# Editing an antibody Fv against a PadR family regulator

The starting design was an antibody Fv modelled against a helix and neighbouring strands of a PadR family transcriptional regulator from Bdellovibrionales, possibly a single domain of that protein. All structures and binding outcomes here are computed predictions, with no experimental measurements behind them.

Target: MLIDKELIKGSSKTVILQLLSKKGMHGYELSSQIKSLTQGAIEISEGTIYPTLHSLEADGYIESQWAESEGKRKRKVYKITSSGRKLLKERKASWNDFLKAMQSLLPVKSNILEA

Starting design: VH: EVQLVESGGGLIQPGGSLRLSCAASGLSLKKHESSWVRQAPGKGLEWVSVIKATGRISYADSVKGRFTISRDNSKNTLYLQMNSLRAEDTAVYYCARADSDGSSWGQGTLVTVSS VL: DIQMTQSPSSLSASVGDRVTITCQASQDIGGVLNWYQQKPGKAPKLLIYDEDNLATGVPSRFSGSGSGTDFTFTISSLQPEDIATYYCQQENRRLSTFGQGTRLEIK

Structure prediction before any mutation:
Amino acid sequence: MLIDKELIKGSSKTVILQLLSKKGMHGYELSSQIKSLTQGAIEISEGTIYPTLHSLEADGYIESQWAESEGKRKRKVYKITSSGRKLLKERKASWNDFLKAMQSLLPVKSNILEA
Amino acid sequence: EVQLVESGGGLIQPGGSLRLSCAASGLSLKKHESSWVRQAPGKGLEWVSVIKATGRISYADSVKGRFTISRDNSKNTLYLQMNSLRAEDTAVYYCARADSDGSSWGQGTLVTVSS
Amino acid sequence: DIQMTQSPSSLSASVGDRVTITCQASQDIGGVLNWYQQKPGKAPKLLIYDEDNLATGVPSRFSGSGSGTDFTFTISSLQPEDIATYYCQQENRRLSTFGQGTRLEIK
Repeated sequence: MLIDKELIKGSSKTVILQLLSKKGMHGYELSSQIKSLTQGAIEISEGTIYPTLHSLEADGYIESQWAESEGKRKRKVYKITSSGRKLLKERKASWNDFLKAMQSLLPVKSNILEA
Repeated sequence: EVQLVESGGGLIQPGGSLRLSCAASGLSLKKHESSWVRQAPGKGLEWVSVIKATGRISYADSVKGRFTISRDNSKNTLYLQMNSLRAEDTAVYYCARADSDGSSWGQGTLVTVSS
Repeated sequence: DIQMTQSPSSLSASVGDRVTITCQASQDIGGVLNWYQQKPGKAPKLLIYDEDNLATGVPSRFSGSGSGTDFTFTISSLQPEDIATYYCQQENRRLSTFGQGTRLEIK
């Protein structure tokens, strides 16, 4: 079951920072990792991933290093910075507060599912 | 080789001013957080100030209004302007730069504020 | 401001012992918790960053854990070169605070 993109909107930075906090990786790995870790429930396209990476790097929350250079295809490996780790902690706390608030406003019965 | 070298410490009377410098080599200060941390003789570490990759700055309450952190990217140098010095500002002042998976520290410069 | 309290203030242990140092924050830190080692006359050295990540080049006998307000630093098998003072540090997007330090000695 795919989660509605409206519910995921605004979370791309946090998800990307979370994955990069565990290990540095290429941009193309992020899309597949998100899908794999959520068992297909969340998909964030490369068309969203790369602009998000550029924004995070411009603000100093991640950095990149080129992989191999000797006649091989070069790809950037992205890693979270110290500033990025602090932003991630702030955004996860905000997300938790959001979830608590939404449970008060949108009490959800456990068996209300659409096929 | 990565080095951070502090300078500008010395003996000064209360109310005086000093400017500390931290020259970096083998690493760039531009895209990372850089900070000043001090340690009074025989005491623990005390965070003083940080300048972020974006240029945002924060200070410890004990130094706000008296100390100014700055960075000259063309000289790869971090500065701490210390005004209205007090006896309790006596300490070894370290500069530090955060890395993705570590940090680099200088060896410190001693500032003594005494009549 | 967030206050960080380390326990114990000092301790003495034998080579090979498991050493545990704790750090308690006055409130949820809302940021990262790091651990530093400082030997006499030297600058601090980062050992653990963001609670449980080992800094580059640091031996695997060092580890960290915890979240929120309660954090733990462990040396699994104490070595003679581990004599030092250890500090926790919280950092969030606004400010940073160090614990008061724990002096570790070998019996």

Binder residues are marked HC (heavy chain) or LC (light chain) and numbered sequentially along each chain. Unmarked residues belong to the target.

The light chain lay against the helix carrying R85, K86, K89 and E90, meeting it with salt bridges and nonpolar contacts. The heavy chain reached S83 and K86 on the same helix, D59 on another, and the strand residues E63, K79 and I80. Each step edited the running best, initially this design.

## Step 1: LC E91S

With LC E91S, predicted binding deteriorated sharply relative to the running best. The CDR-L3 glutamate had only grazed S82 and K86, and the serine variant could not be placed reliably. Such light contact explains little, though a negative charge near K86 may have mattered.

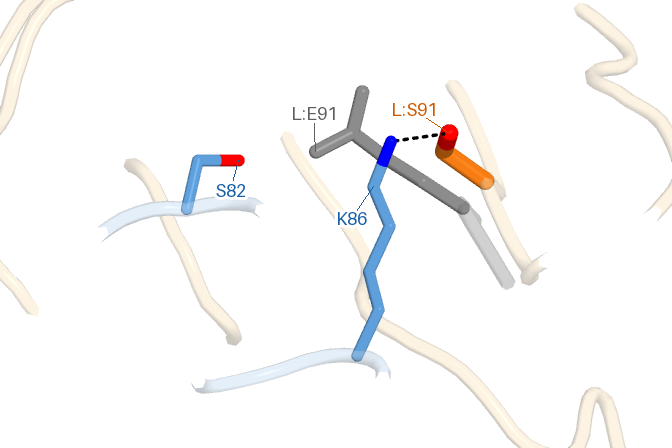
LC E91S near target S82 and K86, with the old side chain in gray, the new one in orange and target residues in blue. Only one of the repeated predictions is pictured each time, with dashes for its possible hydrogen bonds; some don't hold up in repeat predictions, and the text doesn't count them.

## Step 2: HC S100L and LC E51M

The HC S100L, LC E51M mutant looked like a large step backward in predicted binding. HC S100 in CDR-H3 had hydrogen-bonded to E63 and the I80 backbone while resting against K79, and LC E51 in CDR-L2 had formed a salt bridge with K89. Neither nonpolar replacement could supply that chemistry, and no dependable pose emerged.

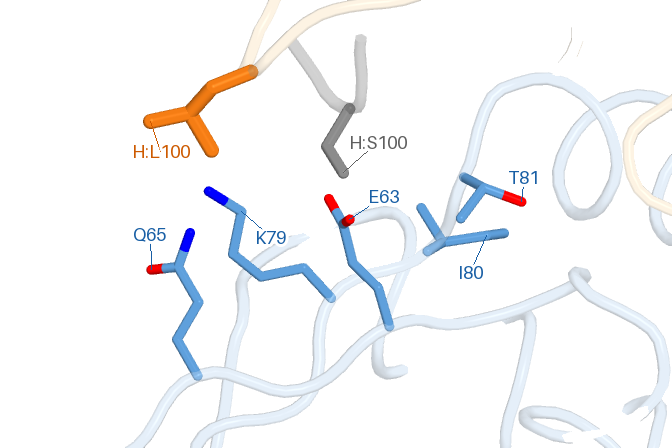
HC S100L, laid onto the earlier pose, with target E63, K79 and I80.

## Step 3: LC G31D and LC R93N

Following LC G31D and LC R93N, the modelled complex showed severely impaired binding. The backbone of LC G31 in CDR-L1 had hydrogen-bonded to K89. LC R93 in CDR-L3 had lain along K86, L87 and E90, with a hydrogen bond to Y61 and a salt bridge to E90. The variant's pose was uncertain, and either edit could have been responsible.

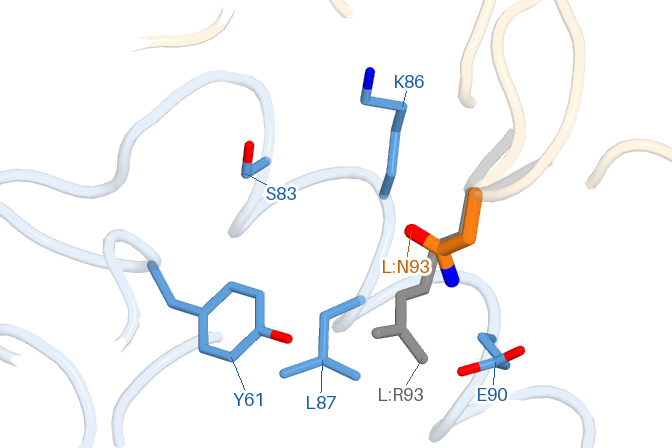
LC R93N, laid onto the earlier pose, with target Y61, K86, L87 and E90.

## Step 4: LC D50F

LC D50F was a heavy loser for predicted binding. The CDR-L2 aspartate had nestled against R85 and formed salt bridges with both R85 and K89. Phenylalanine gave no trustworthy pose, probably because it put an uncharged, bulky ring where the basic pair had met a compact acid.

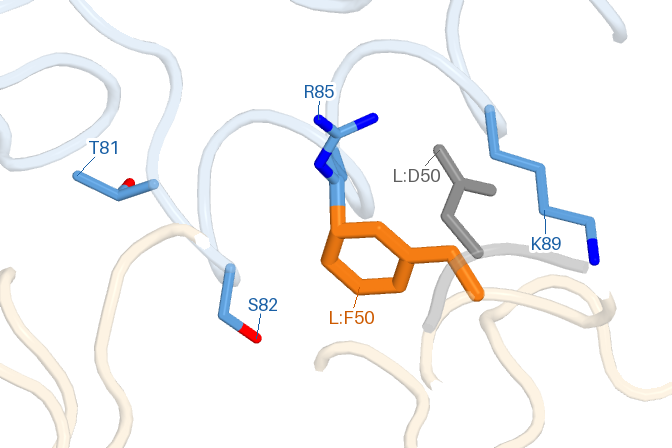
LC D50F with target R85 and K89.

## Step 5: HC S100R and LC N92P

With HC S100R and LC N92P, predicted binding fell far below the running best, and the placement was unresolved. Arginine may have been too large for the serine's niche beside E63 and K79. LC N92 had only brushed K86, but proline could have distorted CDR-L3.

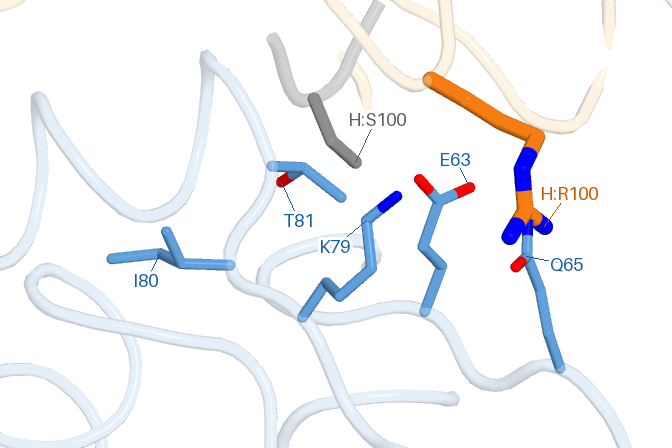
HC S100R, laid onto the earlier pose, with target E63, K79 and I80.

## Step 6: HC H32T and HC T54I

The HC H32T, HC T54I mutant looked like a major setback in predicted binding and had no reliable pose. HC H32 in CDR-H1 had hydrogen-bonded to E63, which the shorter threonine might not reach. HC T54 in CDR-H2 had rested against D59, an acid that plausibly preferred a polar neighbour to isoleucine.

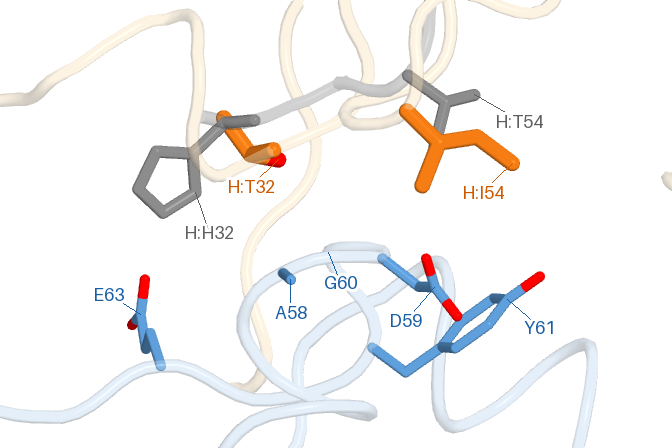
HC H32T and HC T54I with target D59 and E63.

## Step 7: LC G31W

Following LC G31W, predicted binding was greatly impaired, with no settled placement. Glycine had met K89 through its backbone. Lacking a side chain, it permits close approach and unusual loop conformations, and tryptophan may have prevented either.

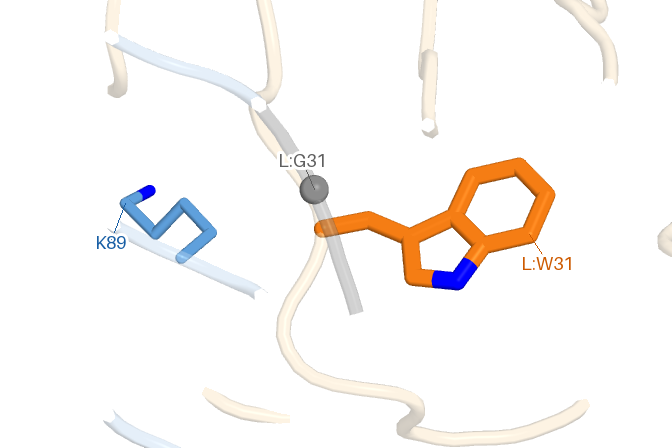
LC G31W, laid onto the earlier pose, with target K89.

## Step 8: LC N53R and LC R93L

LC N53R with LC R93L was a winner for predicted binding. In CDR-L2, LC N53 had scarcely reached R85, whereas arginine lay against it, despite their like charges, and hydrogen-bonded to the S21 backbone. LC L93 gave up the bonds to Y61 and E90 but kept contact with K86 and L87, whose hydrocarbon portions suit leucine. The credit could not be divided, and both edits entered the running best.

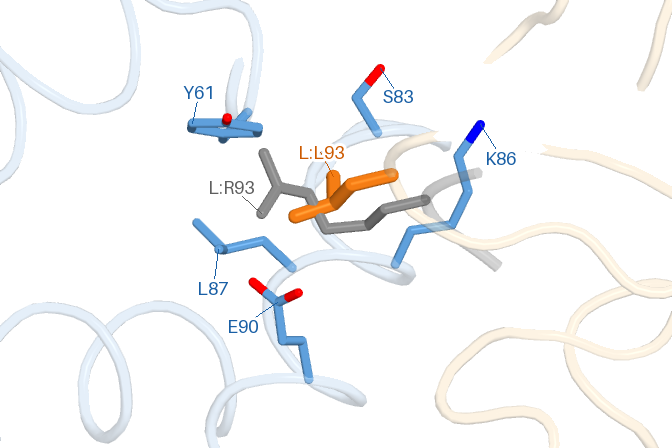
LC R93L with target Y61, K86, L87 and E90.

## Step 9: LC R53Q and LC N92W

With LC R53Q and LC N92W, predicted binding deteriorated. Glutamine made no steady contact where arginine had reached S21 and R85. Tryptophan, replacing a marginal contact with K86, settled against K89 and E90. Other contacts appeared, including HC K31 against A58, but HC H32 and HC E33 lost their hydrogen bonds to E63 and S83, and HC T54 left D59. The added contacts apparently did not repay these losses, and neither edit was kept.

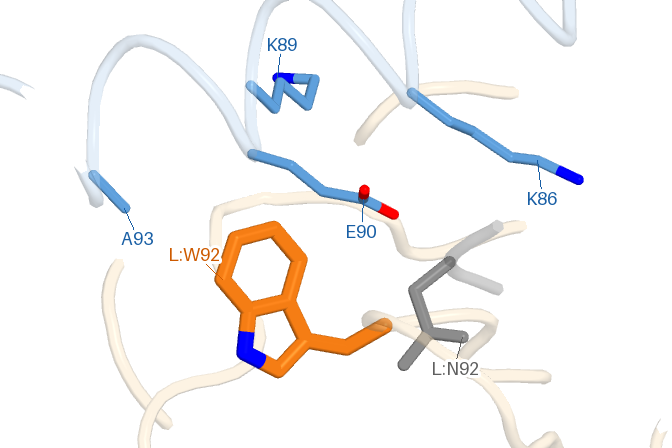
LC N92W with target K86, K89 and E90.

## Step 10: LC D50E

The LC D50E mutant looked like a long step backward in predicted binding. Glutamate touched both R85 and K89 but kept only the R85 salt bridge. Across the interface, HC H32 and HC S100 lost their hydrogen bonds to E63, and HC S100 left K79. Together with LC D50F, this suggested that the site needed aspartate's short reach as well as its charge.

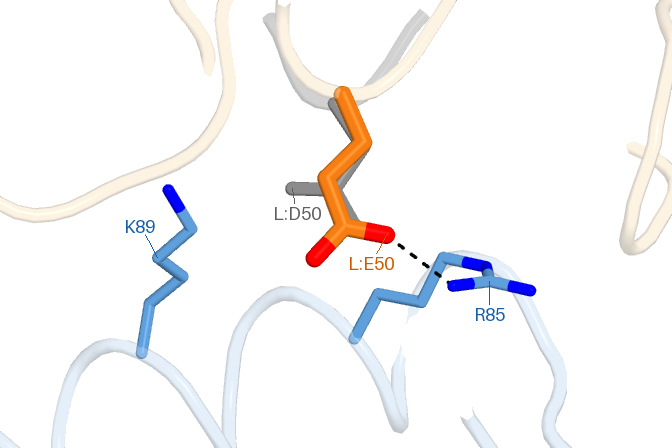
LC D50E with target R85 and K89.

## Step 11: LC V32T

Following LC V32T, the complex showed essentially unchanged predicted binding. Threonine lay against R85 and K86 as valine had in CDR-L1, suggesting that their shared branched shape mattered more than polarity. The running best retained valine.

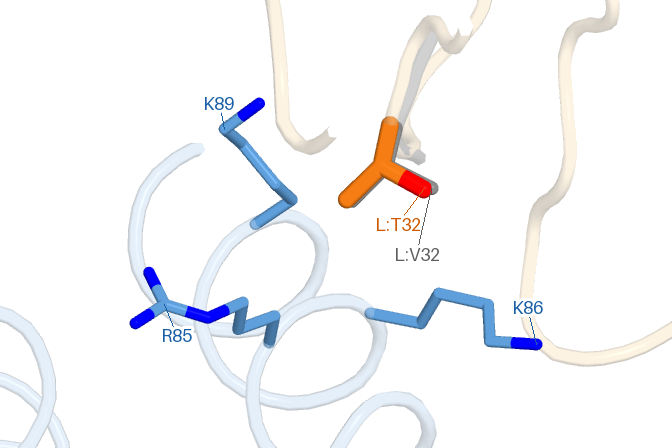
LC V32T with target R85, K86 and K89.

## Step 12: HC H32M and LC E51F

HC H32M with LC E51F lost heavily in predicted binding and yielded no credible pose. Methionine could not replace histidine's hydrogen bond to E63, nor phenylalanine the salt bridge to K89. Either loss might have been decisive.

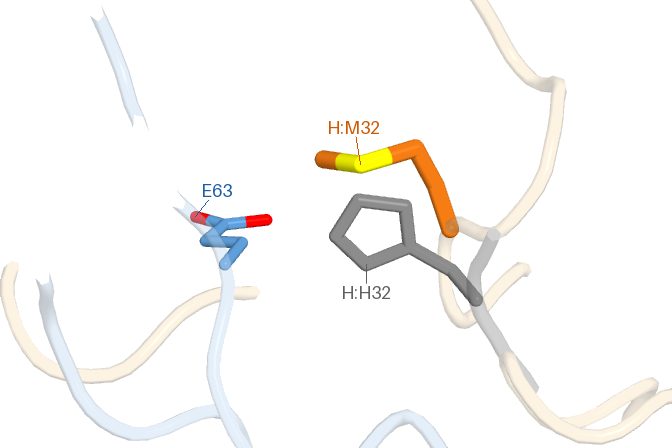
HC H32M with target E63.

## Step 13: LC G31P

With LC G31P, predicted binding dropped steeply and the pose became uncertain. The glycine by then only skimmed K89, so lost contact was a weak explanation. Since rigid proline and bulky tryptophan each fared badly alone, the loop probably depended on glycine's flexibility or small size.

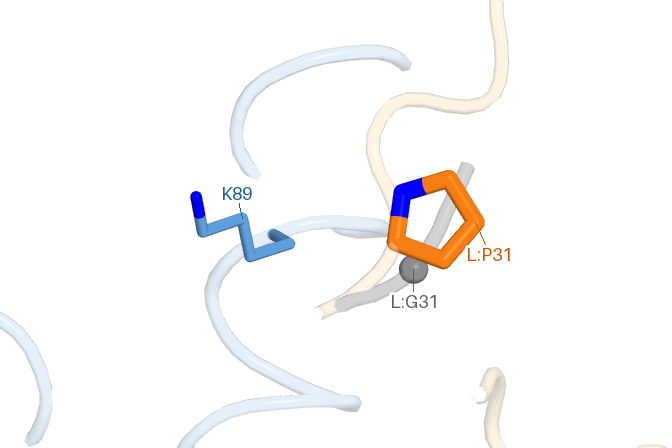
LC G31P with target K89.

## Step 14: HC D99S and LC G31R

The HC D99S, LC G31R mutant looked far weaker in predicted binding and adopted a different pose. HC D99 in CDR-H3 had grazed S82, while serine made a backbone-to-backbone hydrogen bond with S83. LC R31 found no steady partner. The decline fitted the other glycine replacements, though the heavy-chain edit may have contributed.

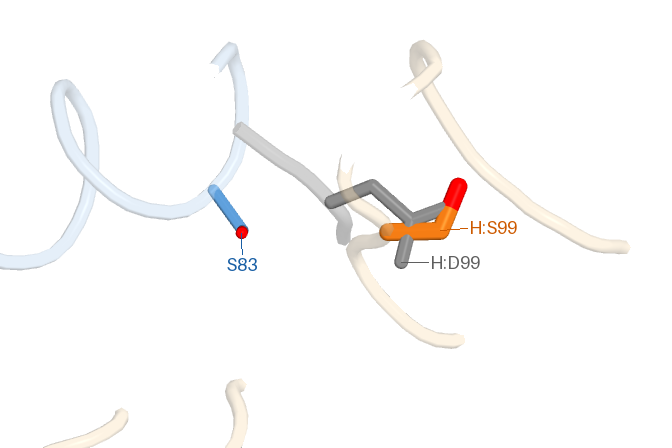
HC D99S, with the old binder laid onto the new pose, beside target S83.

## Step 15: HC H32N and HC E33M

Following HC H32N and HC E33M, predicted binding was badly impaired, and the Fv could not be positioned with confidence. Asparagine might not have reproduced histidine's bond to E63. Methionine removed the carboxylate that had hydrogen-bonded to S83 and paired with K86.

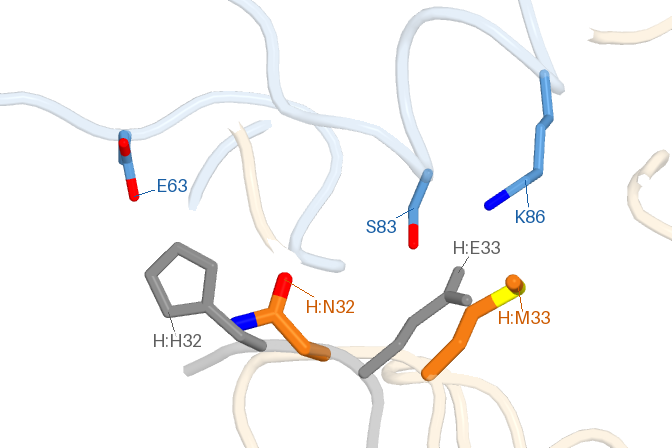
HC H32N and HC E33M with target E63, S83 and K86.

## Step 16: HC T54N and LC N92T

HC T54N with LC N92T came out ahead in predicted binding. HC N54 rested against D59 as threonine had, and LC T92 remained barely within reach of K86. The contacts did not explain the gain. Both edits were carried into the running best.

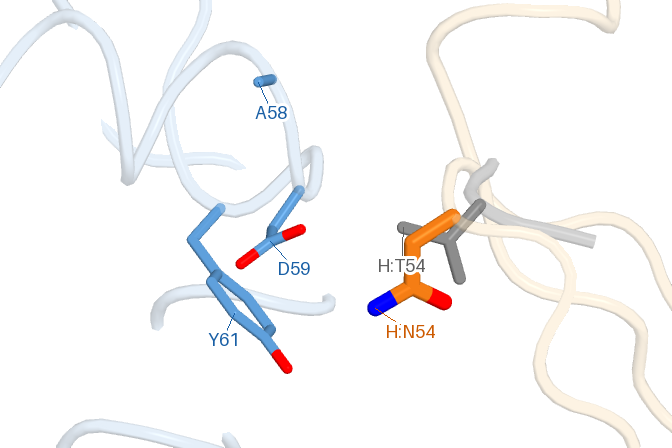
HC T54N with target A58, D59 and Y61.

## Step 17: HC K52Y

With HC K52Y, predicted binding improved. The CDR-H2 lysine had only brushed S83, and in the starting design its charge had sat close to K86. Tyrosine lay against S83 and hydrogen-bonded to K86. Meanwhile, HC E33 exchanged its earlier S83 hydrogen bond for bonds to S82 and the S83 backbone. A neutral ring with a hydroxyl probably suited this basic spot better, and it joined the running best.

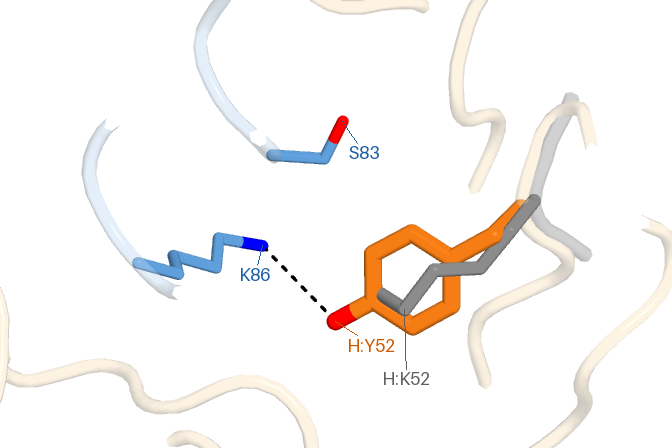
HC K52Y with target S83 and K86.

## Step 18: HC E33Y and HC A53P

The HC E33Y, HC A53P mutant looked like a step backward in predicted binding. Tyrosine covered S82, S83 and K86 but lacked glutamate's hydrogen bonds and salt bridge. Proline pressed against G60, where alanine had grazed D59 and G60. The lost polar bonds were a plausible cause, although proline's effect was not isolated. Neither edit was kept.

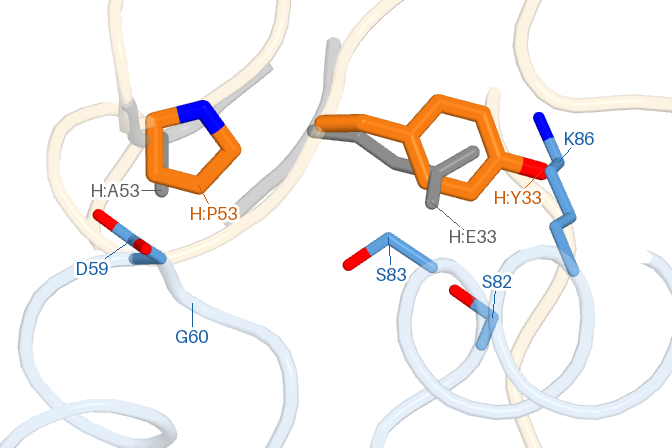
HC E33Y and HC A53P with target G60, S82, S83 and K86.

## What the target wants from a binder

The best design came from step 17 and carried HC K52Y, HC T54N, LC N53R, LC N92T and LC R93L. Its predicted binding was far better than the start's, and its interface was modelled with confidence.

Final design: VH: EVQLVESGGGLIQPGGSLRLSCAASGLSLKKHESSWVRQAPGKGLEWVSVIYANGRISYADSVKGRFTISRDNSKNTLYLQMNSLRAEDTAVYYCARADSDGSSWGQGTLVTVSS VL: DIQMTQSPSSLSASVGDRVTITCQASQDIGGVLNWYQQKPGKAPKLLIYDEDRLATGVPSRFSGSGSGTDFTFTISSLQPEDIATYYCQQETLRLSTFGQGTRLEIK

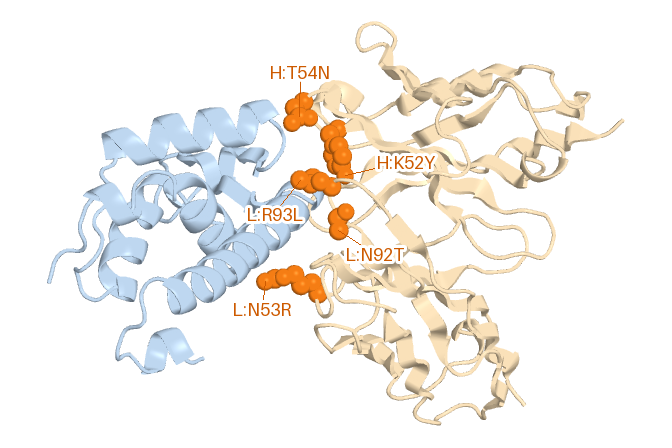
The whole final complex, with the target pale blue, the binder pale orange and side chains that differ from the start as orange spheres.

The predictions favored well-placed acids against the basic helix: LC D50 for R85 and K89, LC E51 for K89, and HC E33 and LC E91 for K86, the last forming a salt bridge in the final model. HC Y52 added a neutral hydrogen-bonding partner for K86, while LC R94 paired with E90.

Around these charges, the models favored packing from LC V32 (or threonine) and LC Y49 against R85, and from LC L93 against K86 and L87. LC R53 reached the S21 backbone, small polar HC S100 linked E63 and I80, and HC N54 met D59. Support for HC N54, HC S100, LC E51, LC R53, LC L93 and HC E33 came from contacts and paired edits, so their individual importance remained uncertain.

The predictions argued most directly against replacing LC G31, removing the acid at LC E91, or lengthening or neutralizing LC D50. Variants that traded hydrogen bonds or salt bridges for bulk generally fared poorly, with the pair containing LC R93L the exception.